Biochemist: The target is a YceI family protein from Thermonema: MKPLFKKYGLYCLLLCLPAWAWAQPGWKVEDYSIHFKIKNAGFYVDGTLNDLEASIAFDPATLKGKIEASVGVATINTDNRTRDKHLLSADYFDAARFPRIYMKSYDFKRAKSGNYIGYFYLTIKDVTRQVTVPFKFDGKTFDGYLEINRRDFGVGDKSWILSDMVKVFIRVNVSRLKN

The starting nanobody, numbered sequentially, is: QVQLVESGGGSVQAGGSLRLSCAASGNISSFEAVGWFRQAPGKEREGVAALVRSRGSTYYADSVKGRFTVSLDNAKNTVYLQMNSLKPEDTALYYCAAFPDAFFMSEKSRSGFSYWGQGTQVTVSA

In silico complex, binder last:
Amino acid sequence: MKPLFKKYGLYCLLLCLPAWAWAQPGWKVEDYSIHFKIKNAGFYVDGTLNDLEASIAFDPATLKGKIEASVGVATINTDNRTRDKHLLSADYFDAARFPRIYMKSYDFKRAKSGNYIGYFYLTIKDVTRQVTVPFKFDGKTFDGYLEINRRDFGVGDKSWILSDMVKVFIRVNVSRLKN
Amino acid sequence: QVQLVESGGGSVQAGGSLRLSCAASGNISSFEAVGWFRQAPGKEREGVAALVRSRGSTYYADSVKGRFTVSLDNAKNTVYLQMNSLKPEDTALYYCAAFPDAFFMSEKSRSGFSYWGQGTQVTVSA
Repeated sequence: MKPLFKKYGLYCLLLCLPAWAWAQPGWKVEDYSIHFKIKNAGFYVDGTLNDLEASIAFDPATLKGKIEASVGVATINTDNRTRDKHLLSADYFDAARFPRIYMKSYDFKRAKSGNYIGYFYLTIKDVTRQVTVPFKFDGKTFDGYLEINRRDFGVGDKSWILSDMVKVFIRVNVSRLKN
Repeated sequence: QVQLVESGGGSVQAGGSLRLSCAASGNISSFEAVGWFRQAPGKEREGVAALVRSRGSTYYADSVKGRFTVSLDNAKNTVYLQMNSLKPEDTALYYCAAFPDAFFMSEKSRSGFSYWGQGTQVTVSA
């Protein structure tokens, strides 16, 4: 056992290099919109999130890549200044402790429609969940949609007039990074 | 700045009726939503009935649908809860609440964005 381990010890270190050395196409964010809707007392409240920080590597032909993004919680805008401040409190987003929402891809597949499905880790506050994001990509625009349950992340309590379900619409206009 | 005072609580036998009143000292019409919550001993507070003023729409917990009716008398600045076919499970301390923004109306509402009365006891005996 020990002689074999000594013989292959250097081999194991050399073999620890990632087999994946190929660069995936990178995409620069030119413009974006992150819009959400939640039903309150029978009507949708619209909101936006901004201060996007993103690294986008995605090959639509091979389905290989990595998309990592975050937004600033303090940028939340529901067109109501008092509401927006209250949403930053510990009962909702707790922005003093958790200033950013994160999404990180872990897989991509082609949808039956010929569009794509992204699989992401979504982190809100101290909670991370796996989410499925159907999206379109035409070489210029990523256009994605997801539904999340705010209570899974501790964003507000049970309410009988505010929906648990949040519809999220993500549009990102991009250009190909050179080289 | 707005004070809410509940009245009309009491003891009643199962199958009976009570009407709760919530008198407001300020302009209740300035709130988007008003409603009733209850808390039984050893249980969490829960929503019972609400009225959203902008639409005149009403909402009821499943446990009280068809038995309870919420209403508002703007002239008297008073919110009512008519409770019919009362059950022992309805025994609780009942609170009136007013919300400037209905968005934050929740079963575990906290101070800072809502106005609450001190509560009125309803006891339903078997």

All structures and outcomes here are a model's predictions, plausible but not verified by measurement.

How does the first trial, R55I/K108R, fare?

Structural biologist: The binder's R55, in CDR2, rests on target F43, and its K108, in CDR3, on target D157. The pair is computed to be favorable and becomes the incumbent. I55 keeps the F43 contact, while R108 forms a salt bridge with D157. Either could help: isoleucine suits an aromatic neighbor, and arginine pairs well with a carboxylate.

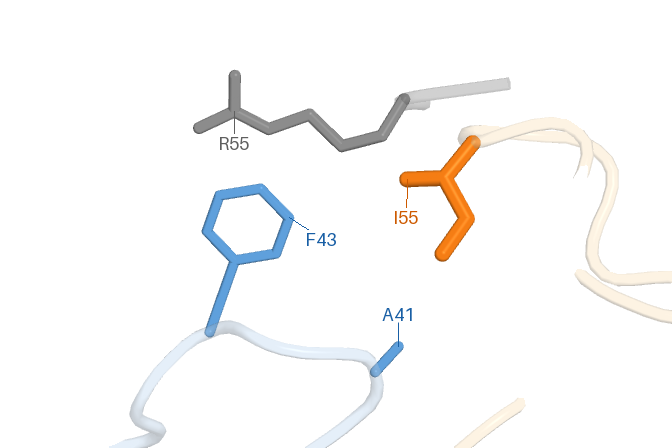
R55I near target A41 and F43, with the old side chain gray, the new one orange and target residues blue. These views use one predicted model apiece and draw its polar contacts as dashes; the text follows the consensus of the predictions, so the two can differ.

Biochemist: What about V52N/F104Y/F113Y?

Structural biologist: V52 touches target I161, F104 sits against target R83, H86, L87 and Y92, and F113 meets target T82 and H86. This variant is predicted to bind much more weakly, with no reliable placement. Each change adds a polar group, which may be costly to bury.

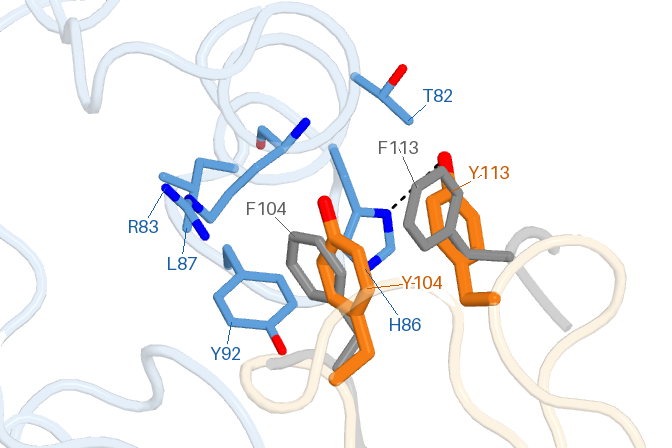
F104Y/F113Y with target T82, R83, H86, L87 and Y92.

Biochemist: And S29R/S54R/M105Y/S114D?

Structural biologist: The serines make no lasting target contact, while M105 hydrogen-bonds through its backbone to target S159. The set is expected to help and is carried forward. Y105 keeps that bond and lies against target S159, W160 and I161. Binder A61 gains contact with W160, though binder E107 loses target K158. The ring's broader coverage is a plausible reason, since the other new residues make no steady contact, but it isn't isolated.

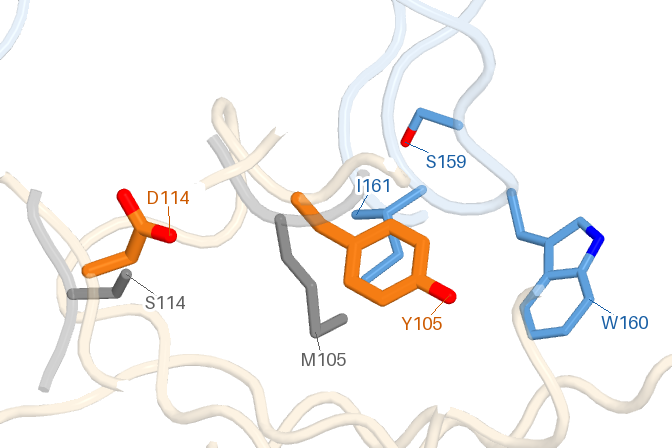
M105Y/S114D with target S159, W160 and I161.

Biochemist: What does Y59Q/F103V/Y105P do?

Structural biologist: Y59, like Y105, covers target W160 and I161. F103 nestles among target I38, N40, V45, R83, L87 and L162. Replacing them is computed to be strongly unfavorable, leaving no trustworthy complex. Three rings disappear, and proline lacks a backbone NH, so several causes are possible.

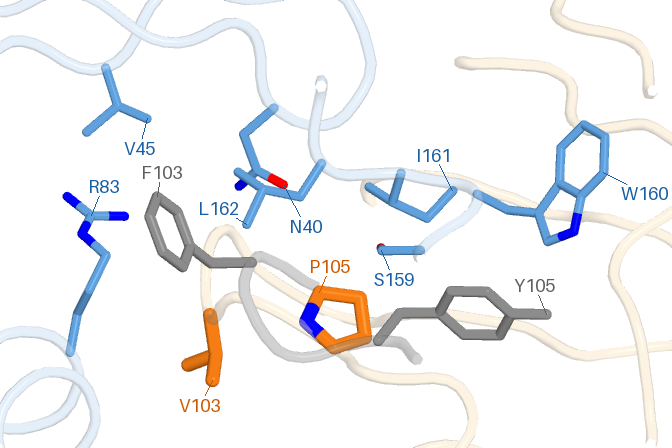
F103V/Y105P with target N40, V45, R83, S159, W160, I161 and L162.

Biochemist: How about D101L/A102L?

Structural biologist: D101 forms a salt bridge with target R83, and A102 grazes target N40 and I161. The leucines are expected to hurt badly, and the model cannot settle on a pose. Leucine cannot replace the charge pairing, and it may crowd position 102.

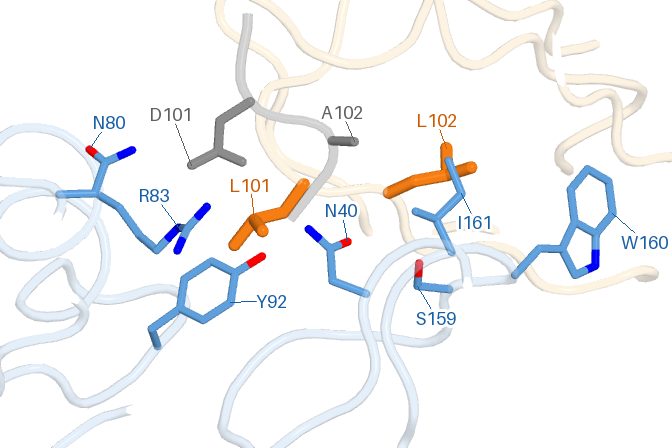
D101L/A102L overlaid on the incumbent's pose, near target N40, R83 and I161.

Biochemist: What happens with F103Y/E107D?

Structural biologist: F103 occupies its largely hydrophobic pocket, and E107 lies near the like-charged target D157. The variant is predicted to bind far more weakly, without a dependable pose. The pocket may not accommodate a hydroxyl, while aspartate retains the negative charge at 107.

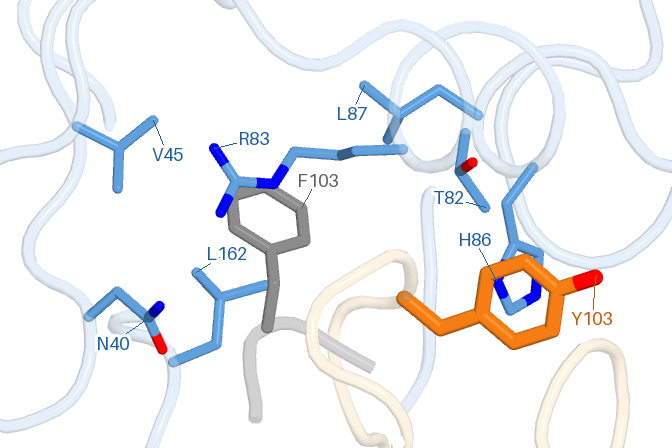
F103Y overlaid on the incumbent's pose, among target N40, V45, R83, L87 and L162.

Biochemist: And F103D/S106R/R108Y?

Structural biologist: Beyond F103's pocket, S106 brushes target D157 and K158, and R108 pairs with D157. This combination is computed to be very unfavorable, and its placement is uncertain. Burying a carboxylate among nonpolar residues is probably expensive, and tyrosine cannot form R108's salt bridge.

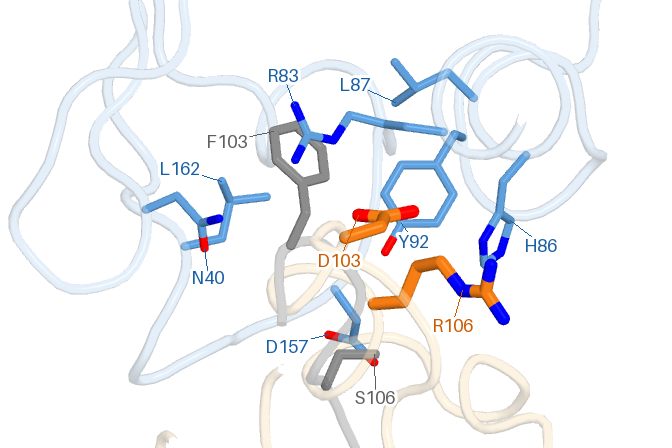
F103D/S106R overlaid on the incumbent's pose, near target R83, L87, D157 and L162.

Biochemist: What comes of A50G/F103W/F104L/R108V?

Structural biologist: A50 touches target W160, F103 fills the pocket, F104 leans on the target's helical residues, and R108 bridges to D157. Much weaker binding is predicted, with no convincing pose. Tryptophan may be too bulky, but the other three changes also remove contact surface or charge.

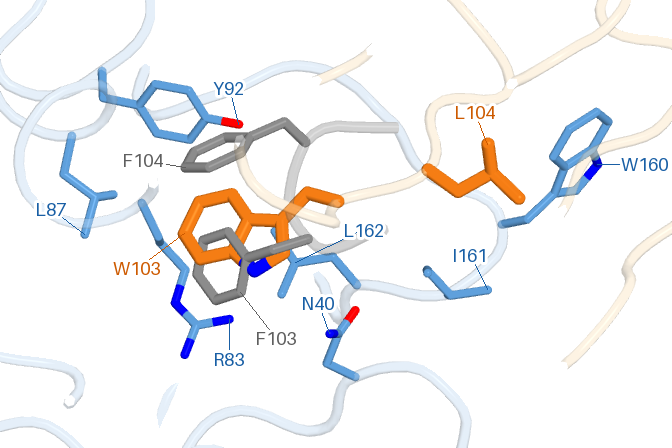
F103W/F104L with target N40, R83, L87, Y92 and L162.

Biochemist: What of Y59L/Y105I?

Structural biologist: Both tyrosines lie on target W160 and I161, with Y105 also against S159. The swap is expected to hurt considerably. L59 retains both partners, but I105 keeps only I161 and the backbone bond to S159. Binder V52, A61 and F103 lose their contacts with target I161, W160 and L87, respectively. Smaller aliphatic side chains seem to support this loop less well.

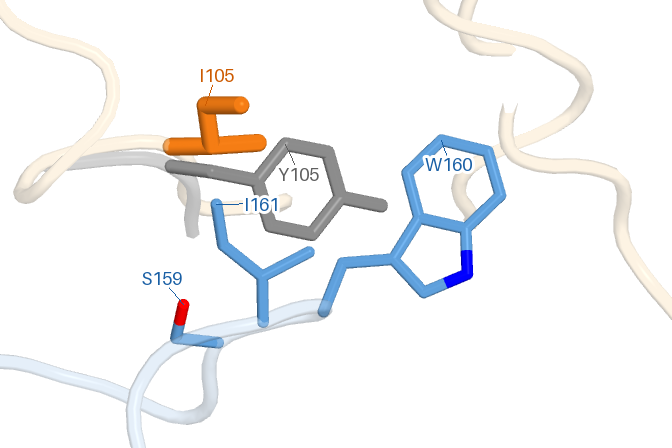
Y105I beside target S159, W160 and I161.

Biochemist: How does V52A/I55R/D101M/Y105L compare?

Structural biologist: V52 contacts target A41 and I161, I55 target F43, D101 target R83, and Y105 the S159–I161 stretch. The set is computed to be markedly unfavorable. A52 only skims I161, R55 stays on F43, and M101 touches target T82 and R83 without a salt bridge. L105 keeps the backbone bond but packs only against I161. Binder A102 gains I161 while A61 loses W160. Lost packing and charge pairing may both contribute.

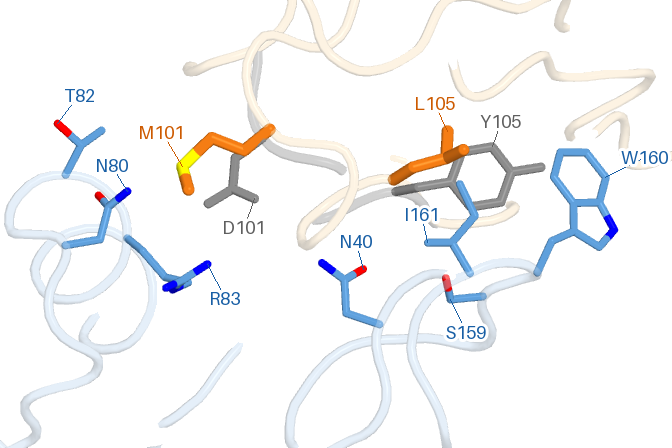
D101M/Y105L with target T82, R83, S159, W160 and I161.

Biochemist: And E32D/R53T/S57K?

Structural biologist: None of these residues, E32 in CDR1 and the others in CDR2, steadily touches the target. The variant is predicted to bind more tightly and becomes the incumbent. D32 grazes target N40, K57 brushes target A41 and G42, and T53 makes no steady contact. Binder A102 now packs against target I161. These modest contacts don't clearly explain the gain.

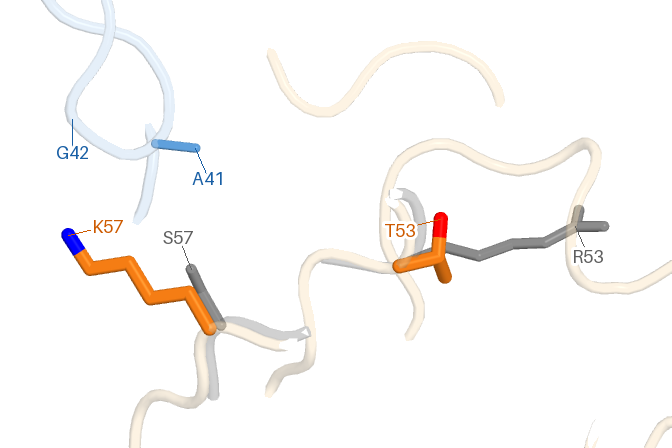
R53T/S57K near target A41 and G42.

Biochemist: What does V52M/Y59I/R108K give?

Structural biologist: V52 meets target A41 and I161, Y59 covers W160 and I161, and R108 now bridges both target D91 and D157. The changes are expected to hurt substantially. M52 keeps its partners and binder R54 gains target F43, but I59 loses I161 and K108 has no lasting contact. Positive charge alone may not suffice at 108, though the lost ring could matter too.

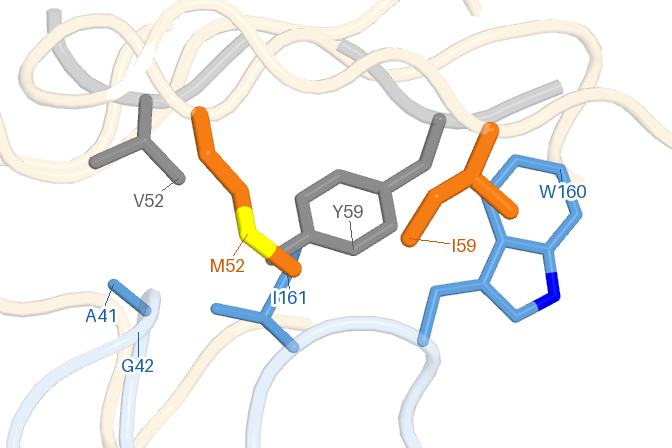
V52M/Y59I with target A41, G42, W160 and I161.

Biochemist: What about Y59H/F103A/S106R/R108E?

Structural biologist: Y59 and F103 sit as before, S106 now hydrogen-bonds to target D157, and R108 holds its two aspartates. The result is computed to be highly unfavorable, with no credible pose. Alanine would leave the pocket mostly empty, and glutamate would probably repel those aspartates.

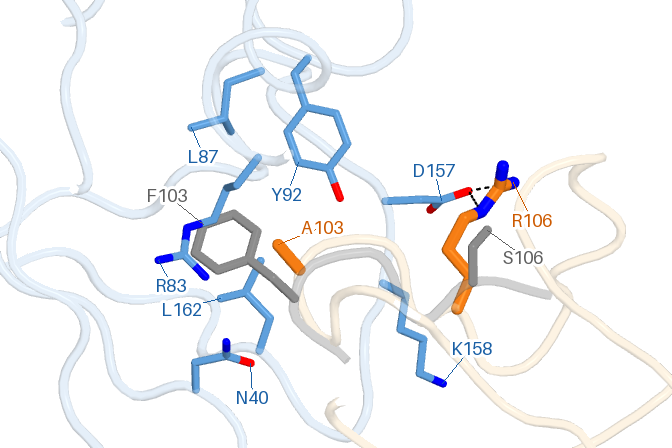
F103A/S106R with target R83, L87, D157, K158 and L162.

Biochemist: How does I55K/Y105M fare?

Structural biologist: I55 rests on target F43, and Y105 spans target S159, W160 and I161. Binding is predicted to be far weaker. K55 still touches F43, and M105 reaches W160 and I161 but not S159. Binder A61 loses W160, and S106 its bond to target D157. Tyrosine may brace these neighboring contacts, although the charge at 55 could share the blame.

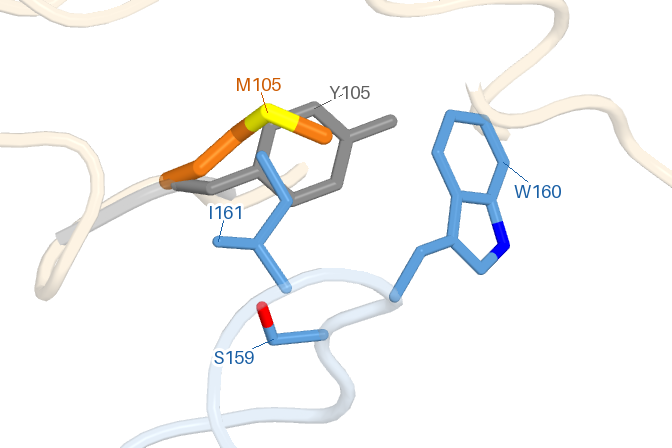
Y105M beside target S159, W160 and I161.

Biochemist: And D32L/A102V/F104Y/Y105F?

Structural biologist: D32 skims target N40, A102 touches target I161, F104 sits on the helical patch, and Y105 spans its loop. These changes are expected to hurt greatly, and no reliable pose emerges. F104Y appears in a second poor variant, suggesting its hydroxyl is unwelcome, but it never comes alone.

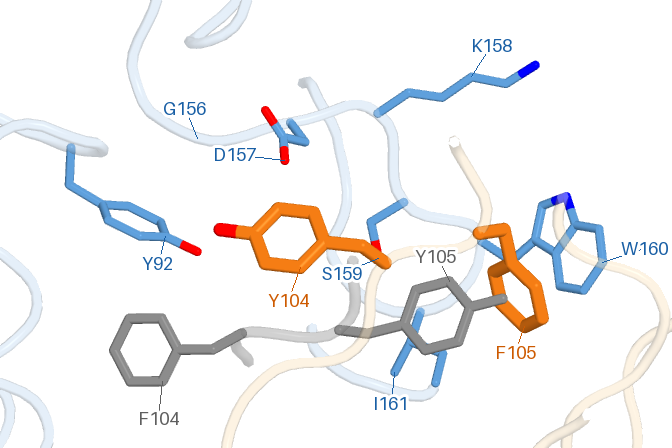
F104Y/Y105F overlaid on the incumbent's pose, near target Y92, S159, W160 and I161.

Biochemist: What happens with Y59V/F103Y?

Structural biologist: Y59 covers target W160 and I161, and F103 fills the pocket. The pair is computed to be strongly unfavorable, with no settled placement. This again fits a pocket that dislikes a hydroxyl, though valine also removes a ring from the W160 contact.

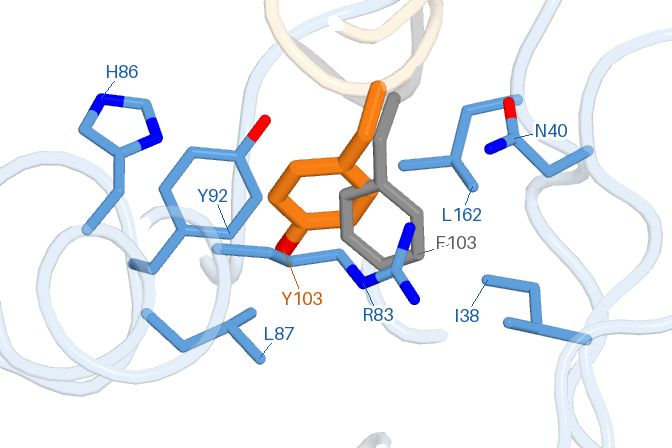
F103Y among target I38, N40, R83, L87 and L162.

Biochemist: What of R54S/I55R/F99R/Y105L?

Structural biologist: R54 lightly touches target N40, A41 and F43, I55 packs against F43, F99 has no steady target contact, and Y105 lies along S159–I161. The variant is predicted to bind much more weakly, and its pose is unresolved. I55R and Y105L have fared poorly together before, so lost packing is plausible, but F99R might also disturb CDR3's shape.

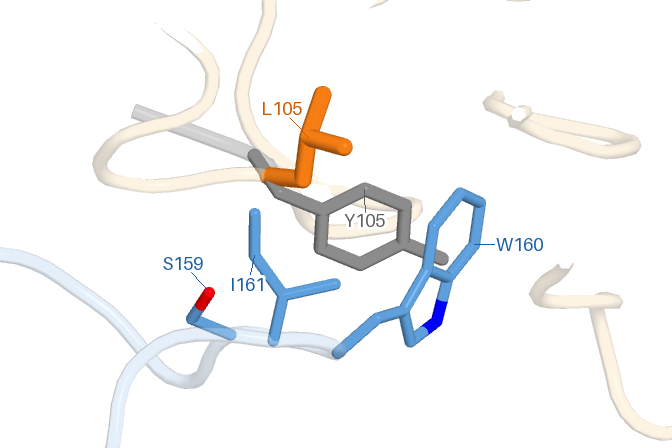
Y105L with target S159, W160 and I161.

Biochemist: Which design is best overall?

Structural biologist: The one combining R55I/K108R, S29R/S54R/M105Y/S114D and E32D/R53T/S57K. It has a confidently modelled interface and is predicted to bind far more tightly than the starting design.

Its sequence is: QVQLVESGGGSVQAGGSLRLSCAASGNIRSFDAVGWFRQAPGKEREGVAALVTRIGKTYYADSVKGRFTVSLDNAKNTVYLQMNSLKPEDTALYYCAAFPDAFFYSERSRSGFDYWGQGTQVTVSA

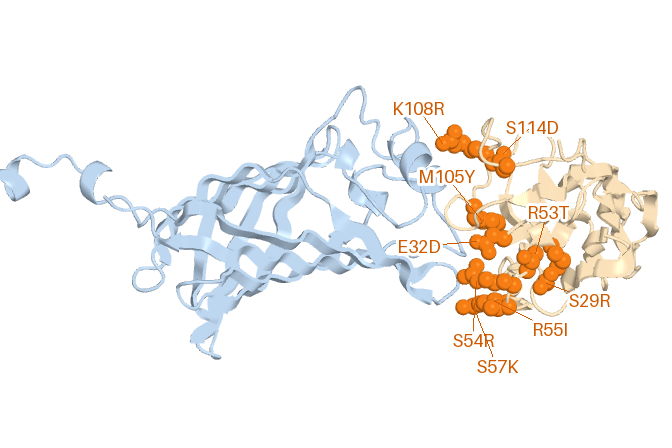
The final complex, with the target pale blue, the binder pale orange and side chains that differ from the start as orange spheres.

Biochemist: So what does this target want from a binder?

Structural biologist: The predictions favor phenylalanine at binder 103, in the pocket lined by target I38, V45, L87 and L162, and at 104, against target R83, H86, L87 and Y92, with binder F113 alongside. They favor tyrosines at 59 and 105 over target W160 and I161, supported by small nonpolar residues at 50, 52, 61 and 102, and isoleucine at 55 on target F43.

Around this core, they favor complementary polar groups: binder D101 for target R83, S106 for target D157, and arginines at 108 and 110 for target D91 and D157.

They argue against resizing or adding polarity to the phenylalanines at 103 and 104, trading the tyrosines for aliphatic residues, and breaking the salt bridges. Because every trial combines changes, each single-position preference remains an inference.